Mutating a nanobody against a phage gp6-like head-tail connector protein

The starting design is a nanobody (VHH) that meets its target with all three CDRs and a stretch of framework. The target is a phage gp6-like head-tail connector protein from Rhodobacterales. Every structure and outcome here is computed, and none has been measured at the bench. Residues are numbered sequentially along each chain, without an antibody numbering scheme.

Target sequence: MTPYLVVPPATMPVDLAALKAHLRVDGYTDNAQIEALQAGAVAMLDGWGGALGRCILPQTWAIDVTGPGPHLLPFPDASDVAVTAEGGALSSVQRNGALGVSVEVQDASAGQDITITAQYALPDARRPAAEVLIKLIVGNWYENRESVVVGMSVNELPMAANALISALRWFRV

Starting nanobody: EVQLVESGGGLVQAGGSLRLSCVASGIDISGDILAWYRQPPGNERDWVATIDDDTLLYADSVKGRFTVSRDNAKNTLYLQMNSLEPEDTATYYCWDHRGNIWGQGTLVTVSS

Folding the sequences together gives this model.
Amino acid sequence: MTPYLVVPPATMPVDLAALKAHLRVDGYTDNAQIEALQAGAVAMLDGWGGALGRCILPQTWAIDVTGPGPHLLPFPDASDVAVTAEGGALSSVQRNGALGVSVEVQDASAGQDITITAQYALPDARRPAAEVLIKLIVGNWYENRESVVVGMSVNELPMAANALISALRWFRV
Amino acid sequence: EVQLVESGGGLVQAGGSLRLSCVASGIDISGDILAWYRQPPGNERDWVATIDDDTLLYADSVKGRFTVSRDNAKNTLYLQMNSLEPEDTATYYCWDHRGNIWGQGTLVTVSS
């Protein structure tokens, strides 16, 4: 089941000032470009279809499923799980297991269409790793903004960035 | 000319300790993202640790045993390696994100 975004993140993970300090950039000339590079890095990493297989900043996603479950959620780190159907809210139980987070909807009938929404965010302990990763990606793209490699489909990430992706990545079955 | 030069490698028995140093010249590494990597014999280069200001990140295999640090006054990155295991045997490289610069490596051999 394909999840859909309900509430996007309110901000970007790294302040523009922090990015500019990392890049050793003074003045205002490149602000819009640097902001666009972060947006691109986040789009590559975050949410559904992102390389991390998880959400960085707090955001709300929904899935439409049928029956009481158990239903495997699309990402780890779920909170504020809410279940709704025609007729209103339903009670649910969240379980954390080896395959990820699942939700059982005990009040749902077999064949009943339901919507499960949850908030997702990286645990605070992992947030600094995501910020370093974004700085590395933005730094690489900024330093090579005039030197796109001909014949490549996309700029390759430096080895250090790929290592952090592997350290943060969640695999959903 | 910009260079990173690793030192402090050598032969050590399991359970022992070593401190690696990486001295930068031609650049000021203050405020840079710096990392340690290692390449075990016959294997690919693996990430070990990263430092960004006060943020210290470690590979799971070295957490609790290795400590990354830096001394900006000496323009030097360090890796303190404790409780060494034979699986830690590798050539260790330092890396500076600015300019994607690598050192030449220092060999660490951990014997049983």
């Amino acid at each position: 089941m394909t999840p859909y975004l309900v509430v996007p993140p309110a901000t970007m993970p790294v302040d523009l000032a922090a990015l500019k300090a990392h890049l050793r950039v003074d003045g205002y000339t490149d602000n819009a470009q640097i902001e666009a590079l972060q947006a691109g890095a986040v789009a590559m990493l975050d949410g559904w279809g992102g390389a991390l297989g998880r959400c960085i900043l707090p955001q709300t996603w929904a899935i439409d499923v049928t029956g009481p479950g158990p239903h495997l959620l699309p990402f780890p780190d779920a909170s504020d799980v809410a279940v709704t159907a025609e007729g209103g809210a339903l009670s649910s139980v969240q379980r954390n297991g080896a395959l990820g987070v699942s939700v059982e909807v005990q009040d749902a009938s077999a064949g009943q269409d339901i919507t499960i929404t949850a908030q997702y965010a990286l645990p605070d302990a992992r947030r600094p790793a995501a910020e370093v990763l974004i700085k590395l990606i933005v730094g690489n793209w900024y330093e090579n903004r005039e030197s796109v490699v001909v014949g490549m489909s996309v700029n390759e990430l430096p080895m250090a960035a790929n290592a952090l992706i592997s350290a943060l990545r969640w695999f959903r079955v | 000319e910009v260079q990173l030069v690793e030192s402090g490698g050598g032969l050590v028995q399991a359970g022992g300790s070593l401190r690696l140093s990486c001295v930068a010249s031609g650049i000021d590494i203050s405020g840079d993202i710096l990392a340690w990597y290692r390449q075990p014999p016959g294997n690919e280069r693996d990430w070990v640790a990263t430092i960004d200001d006060d943020t210290l990140l470690y590979a799971d295999s070295v957490k609790g045993r290795f400590t990354v640090s830096r001394d900006n006054a000496k323009n030097t990155l360090y890796l303190q390696m404790n409780s060494l295991e034979p699986e830690d045997t590798a050539t260790y490289y330092c890396w500076d994100h600015r300019g994607n610069i690598w050192g030449q490596g220092t060999l660490v051999t951990v014997s049983s």

The site is mostly helical, with target R24 on a loop at one edge. CDR1 holds that arginine through a salt bridge from D32 and backbone hydrogen bonds involving D28 and S30. Binder I33, D52, L57, W95 and H97 cover the surface around target H22, V132, K135 and L136. Framework residues Y37, R45, W47 and W102 lie along the target helix running from M159 through L164. Each trial mutates the baseline, meaning the best design so far, and is compared with it.

Trial 1. D32W replaces the CDR1 aspartate that forms a salt bridge with target R24. The mutation is predicted to impair binding, and the baseline stays. The variant cannot be placed reliably, so its contacts are unknown. Losing the countercharge to the arginine is a likely cause, though the indole's bulk may also matter.

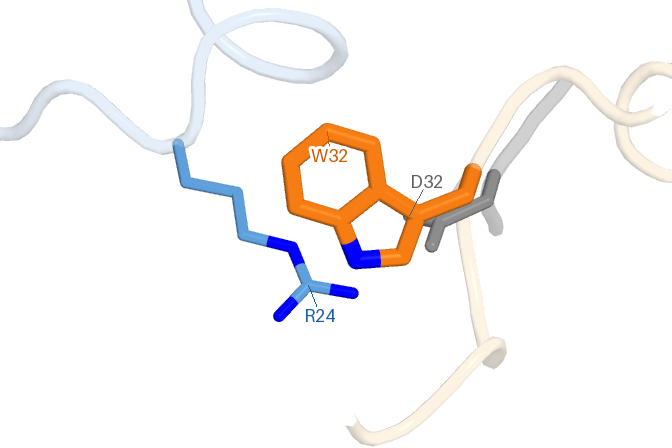
D32W beside target R24, with the old side chain in gray, the new one in orange and target residues in blue. These views use one predicted model apiece and draw its polar contacts as dashes; the description keeps to bonds found in a majority of the models.

Trial 2. I33P/D52E/L57M changes three residues that touch target V132. I33 in CDR1 also contacts H22, K135 and L136, while in CDR2, D52 pairs with K135 and L57 reaches A129 and L164. Predicted binding is greatly reduced, and the set is dropped. No dependable pose emerges. Proline could distort CDR1, and the longer glutamate and methionine could fit poorly, but their effects cannot be separated.

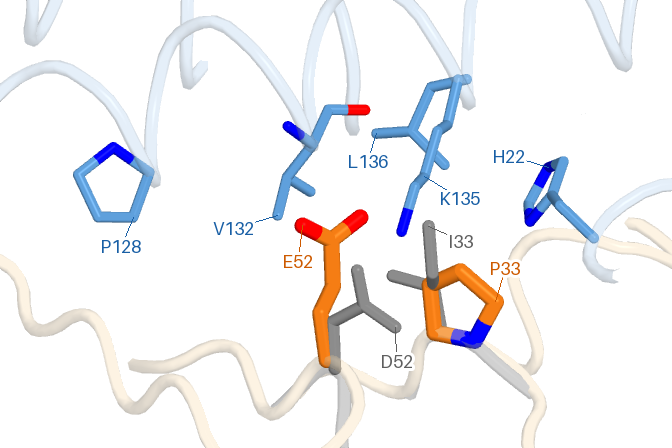
I33P and D52E, overlaid on the baseline pose, with target H22, V132, K135 and L136.

Trial 3. D32N/T50Q/L57Y alters the salt bridge partner of target R24, a CDR2 threonine that grazes V132, and the leucine against A129, V132 and L164. Together they are expected to hurt badly, and none is kept. The pose is uncertain. Removing a charge while enlarging two side chains near V132 offers several possible explanations.

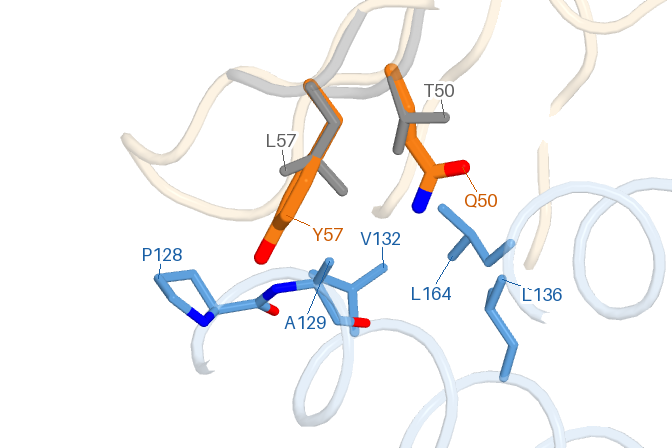
L57Y and T50Q, overlaid on the baseline pose, with target P128, A129, V132 and L164.

Trial 4. I33L swaps the isoleucine nestled among target H22, V132, K135 and L136 for its isomer. Predicted binding falls sharply, so isoleucine stays. The model no longer settles on a pose. Since size and hydrophobicity hardly change, shape is the likely issue: isoleucine branches at the beta carbon, and leucine one carbon farther out.

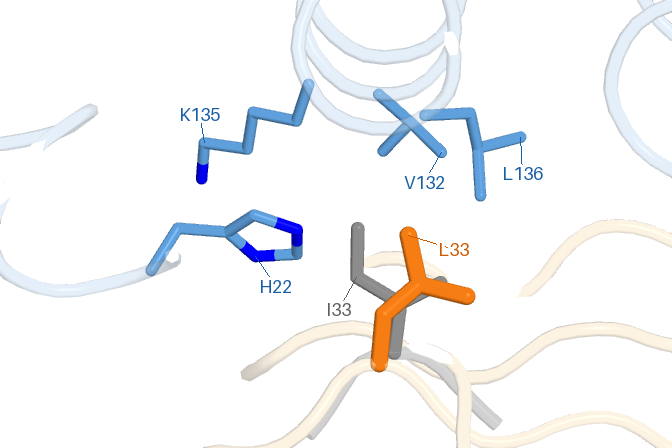
I33L among target H22, V132, K135 and L136.

Trial 5. S30Y/D52Q/W95L mutates a serine with a backbone hydrogen bond to target R24, the aspartate that touches V132 and pairs with K135, and the CDR3 tryptophan over L136 and A160. The combination is predicted to impair binding severely and is discarded. With no trustworthy pose, the lost charge and the lost aromatic surface are both plausible causes, and S30Y cannot be judged separately.

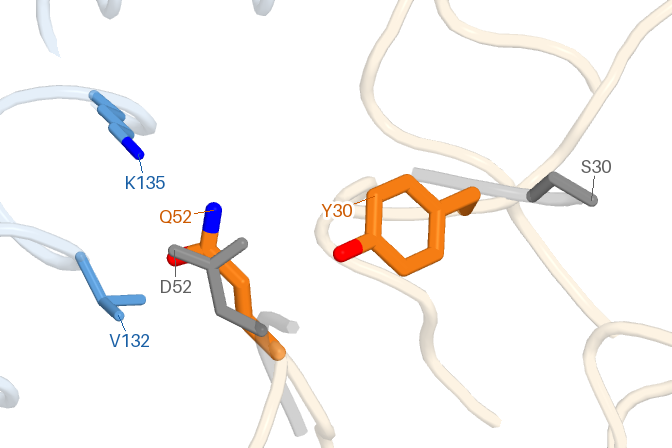
D52Q and S30Y, shown with target V132 and K135.

Trial 6. D28W replaces a CDR1 aspartate involved in a backbone hydrogen bond with target R24. This mutation is expected to help, and it enters the baseline. W28 itself only brushes R24, and the gains are elsewhere: binder Y37 trades target M159 for A163, W47 picks up A167, and L57 reaches P128. The nanobody may sit a little differently, but the contacts do not explain how the tryptophan would cause that.

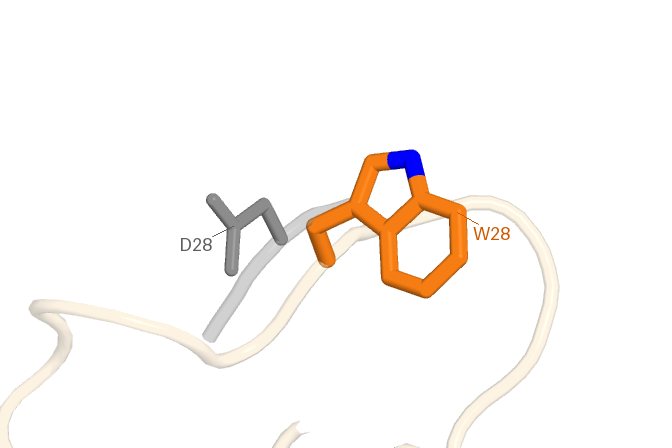
D28W, with no target residue near enough to be drawn.

Trial 7. I33W puts an indole in place of the isoleucine that contacts target H22, V132, K135 and L136. Predicted binding is much reduced, and the baseline is retained. The variant has no reliable placement. Tryptophan is probably too large here, which, together with the leucine result, suggests a space with strict demands on shape.

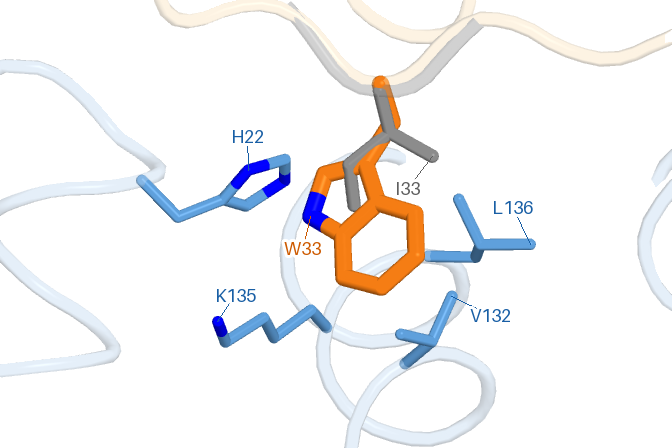
I33W, overlaid on the baseline pose, with target H22, V132, K135 and L136.

Trial 8. I29Q/H97G/R98Y spans CDR1 and CDR3. I29 has no consistent target contact. H97 hydrogen bonds to target H22 and the L136 backbone and rests against both residues and G139, while R98 lies against R24, positive charge beside positive charge. The set is predicted to improve binding greatly, and all three mutations carry forward. Q29 and Y98 now both lie against R24, and G97 only skims H22. Binder T50 settles onto V132, while S30 loses its hydrogen bond to R24. Replacing a repelling charge with a ring that can stack against arginine is an attractive explanation, but no mutation is isolated, and the glycine could be helping or merely tolerated.

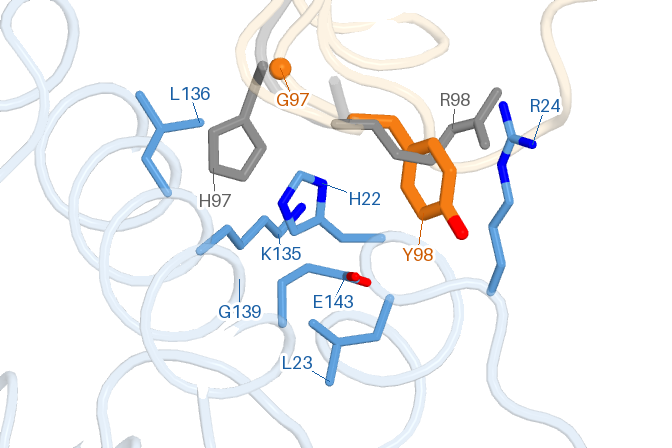
H97G and R98Y, with target residues including H22, R24, L136 and G139.

Trial 9. W95I exchanges the CDR3 tryptophan over target L136 and A160 for a smaller aliphatic residue. It is expected to hurt substantially and is not adopted. I95 makes no lasting contact, and the pose shifts. Binder Y37 slides from A160 and A163 to M159, and W47 loses A167, although L57 touches L164 and Y98 gains a hydrogen bond to H22. Isoleucine probably lacks the reach and flat surface needed to hold this arrangement.

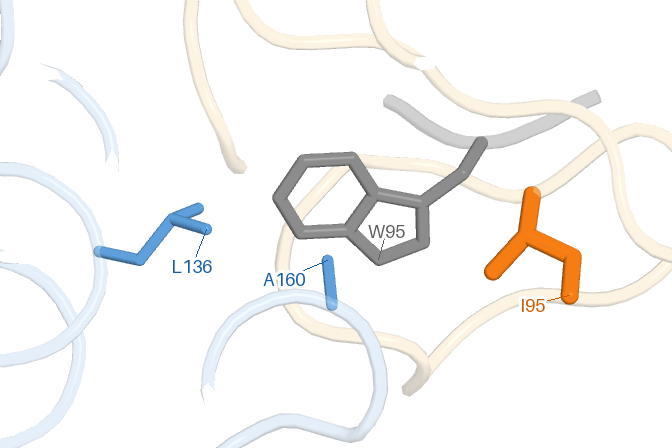
W95I with target L136 and A160.

Trial 10. T50V/L57F/G97N changes the threonine on target V132, the leucine over P128, A129 and V132, and the glycine at the edge of H22. Predicted binding drops steeply, leaving the baseline as it is. No clear pose is found. As in trial 3, an aromatic residue at binder position 57 may crowd the helix, but both trials also change position 50 and another site.

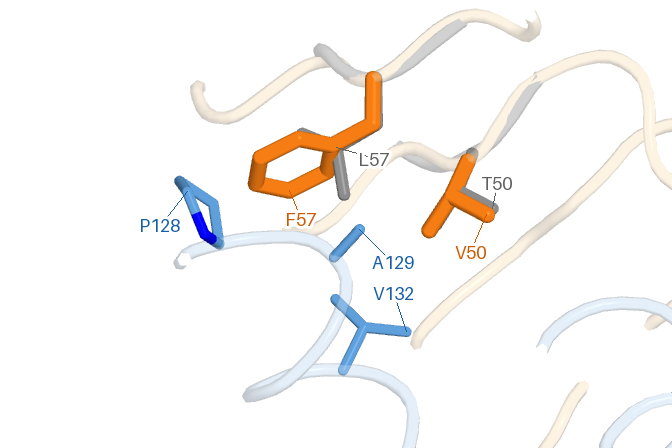
L57F and T50V, overlaid on the baseline pose, with target P128, A129 and V132.

Trial 11. I33L returns on the current baseline, where the isoleucine still contacts target H22, V132, K135 and L136. It is predicted to impair binding heavily, and I33 remains. Again the pose is unresolved. The same result in two backgrounds strengthens the inference that isoleucine's particular shape matters.

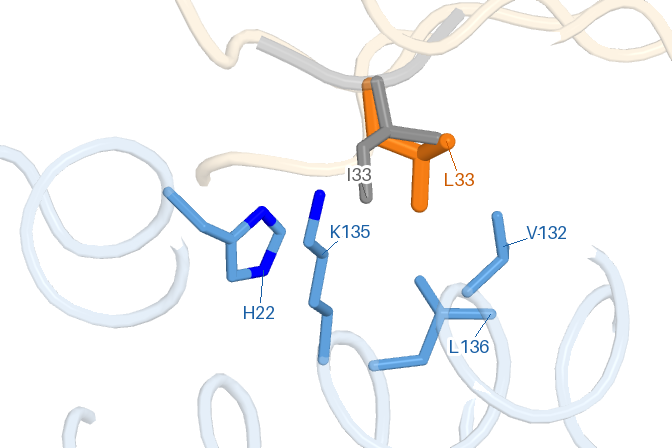
I33L in the updated baseline, with target H22, V132, K135 and L136.

Trial 12. W95Y substitutes tyrosine for the tryptophan against target L136 and A160. Predicted binding is improved, and this variant becomes the baseline. Y95 keeps both partners, while binder L57 loses touch with V132. A smaller ring may fit more comfortably and still span the gap, though the contacts alone do not account for the gain.

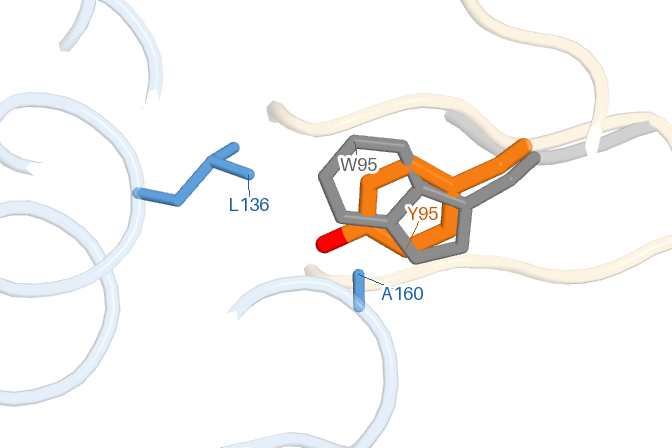
W95Y with target L136 and A160.

Trial 13. T55D/Y95W/Y98K alters a CDR2 threonine at the fringe of target P128, the tyrosine on L136 and A160, and the tyrosine against R24. The trio is expected to hurt and is set aside. Each new residue keeps its predecessor's contacts, and binder Q29 gains a hydrogen bond to R24. Undoing W95Y probably costs something, as may a lysine beside the arginine, but their shares and that of T55D are unknown.

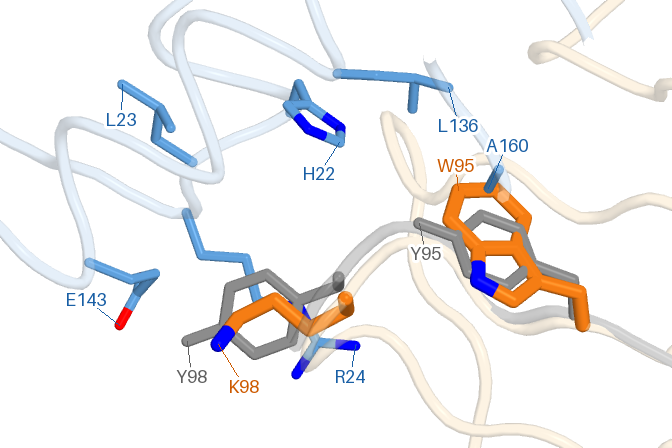
Y98K and Y95W, with target residues including R24, L136 and A160.

Trial 14. Y95N puts a small polar side chain where tyrosine meets target L136 and A160. Predicted binding is reduced, so tyrosine stays. N95 finds no stable partner and the pose moves. Binder Y37 gives up A160, including its backbone hydrogen bond, and A163 in exchange for M159, while I27 and G31 gain backbone hydrogen bonds to R24 and H22, respectively. The resemblance to W95I suggests that a ring at position 95 keeps the framework in register.

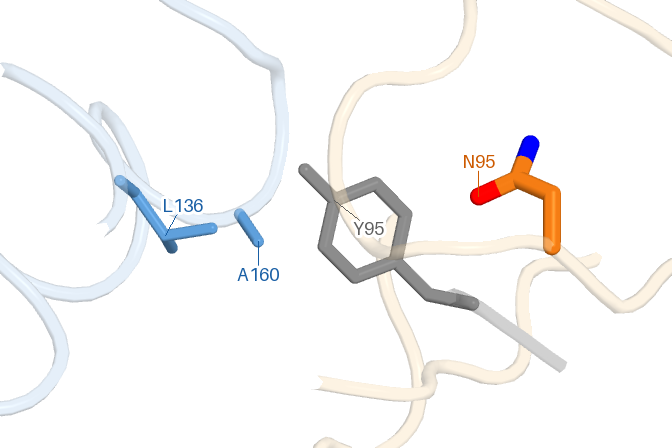
Y95N with target L136 and A160.

Trial 15. I27L changes a CDR1 isoleucine that makes only glancing contact with target R24. Predicted binding is essentially unchanged, and the baseline stands. L27 is just as peripheral, which probably explains why this position tolerates a swap that position 33 does not.

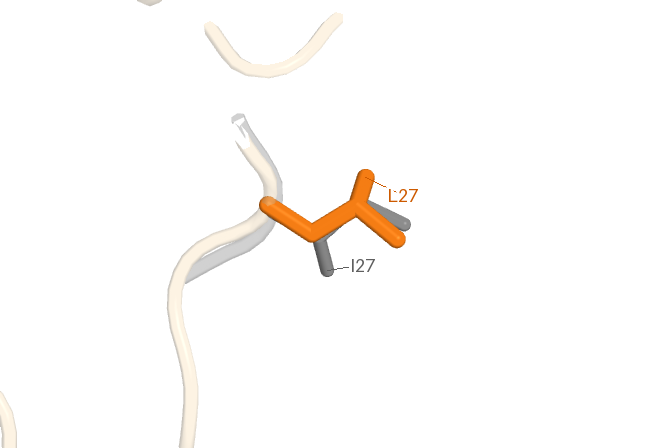
I27L, with no target residue within drawing range.

The best design overall comes from trial 12 and carries D28W/I29Q/W95Y/H97G/R98Y. Its predicted binding is far better than that of the start, and its interface is modelled with confidence.

Final nanobody: EVQLVESGGGLVQAGGSLRLSCVASGIWQSGDILAWYRQPPGNERDWVATIDDDTLLYADSVKGRFTVSRDNAKNTLYLQMNSLEPEDTATYYCYDGYGNIWGQGTLVTVSS

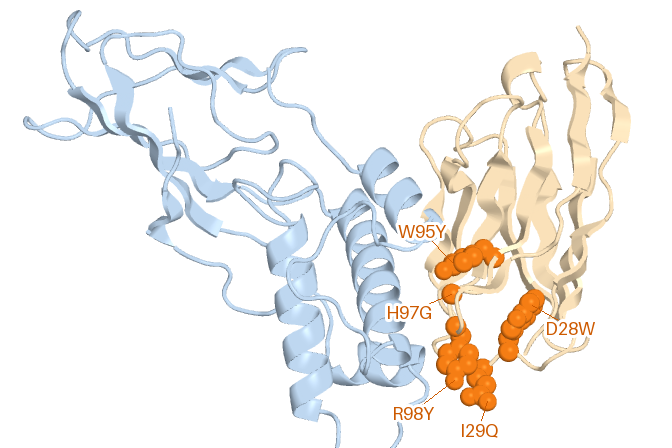
The final complex, with the target in pale blue, the binder in pale orange and the side chains that differ from the start as orange spheres.

For this target, the predictions favor isoleucine at binder position 33, fitted among target H22, V132, K135 and L136. They also favor an aromatic ring at 95 over L136 and A160, with tyrosine ahead of tryptophan. Around target R24, the preferred arrangement is the acidic D32 with neutral Q29 and Y98, although the last two were introduced only together with G97. Tryptophan is preferred to aspartate at 28 for reasons that remain unclear.

The rest of the modelled interface rests on residues that were never varied alone. In CDR2, D52 pairs with target K135, and the modestly sized T50 and L57 cover V132, P128 and A129. Framework Y37, R45, W47 and W102 line the helix from M159 to A167, and binder D60 forms a salt bridge with target R126.

The predictions argue most clearly against reshaping I33, removing the ring at 95, or trading D32 for tryptophan. More tentatively, they discourage neutralizing D52, placing an aromatic residue at 57, or putting a positive charge next to target R24.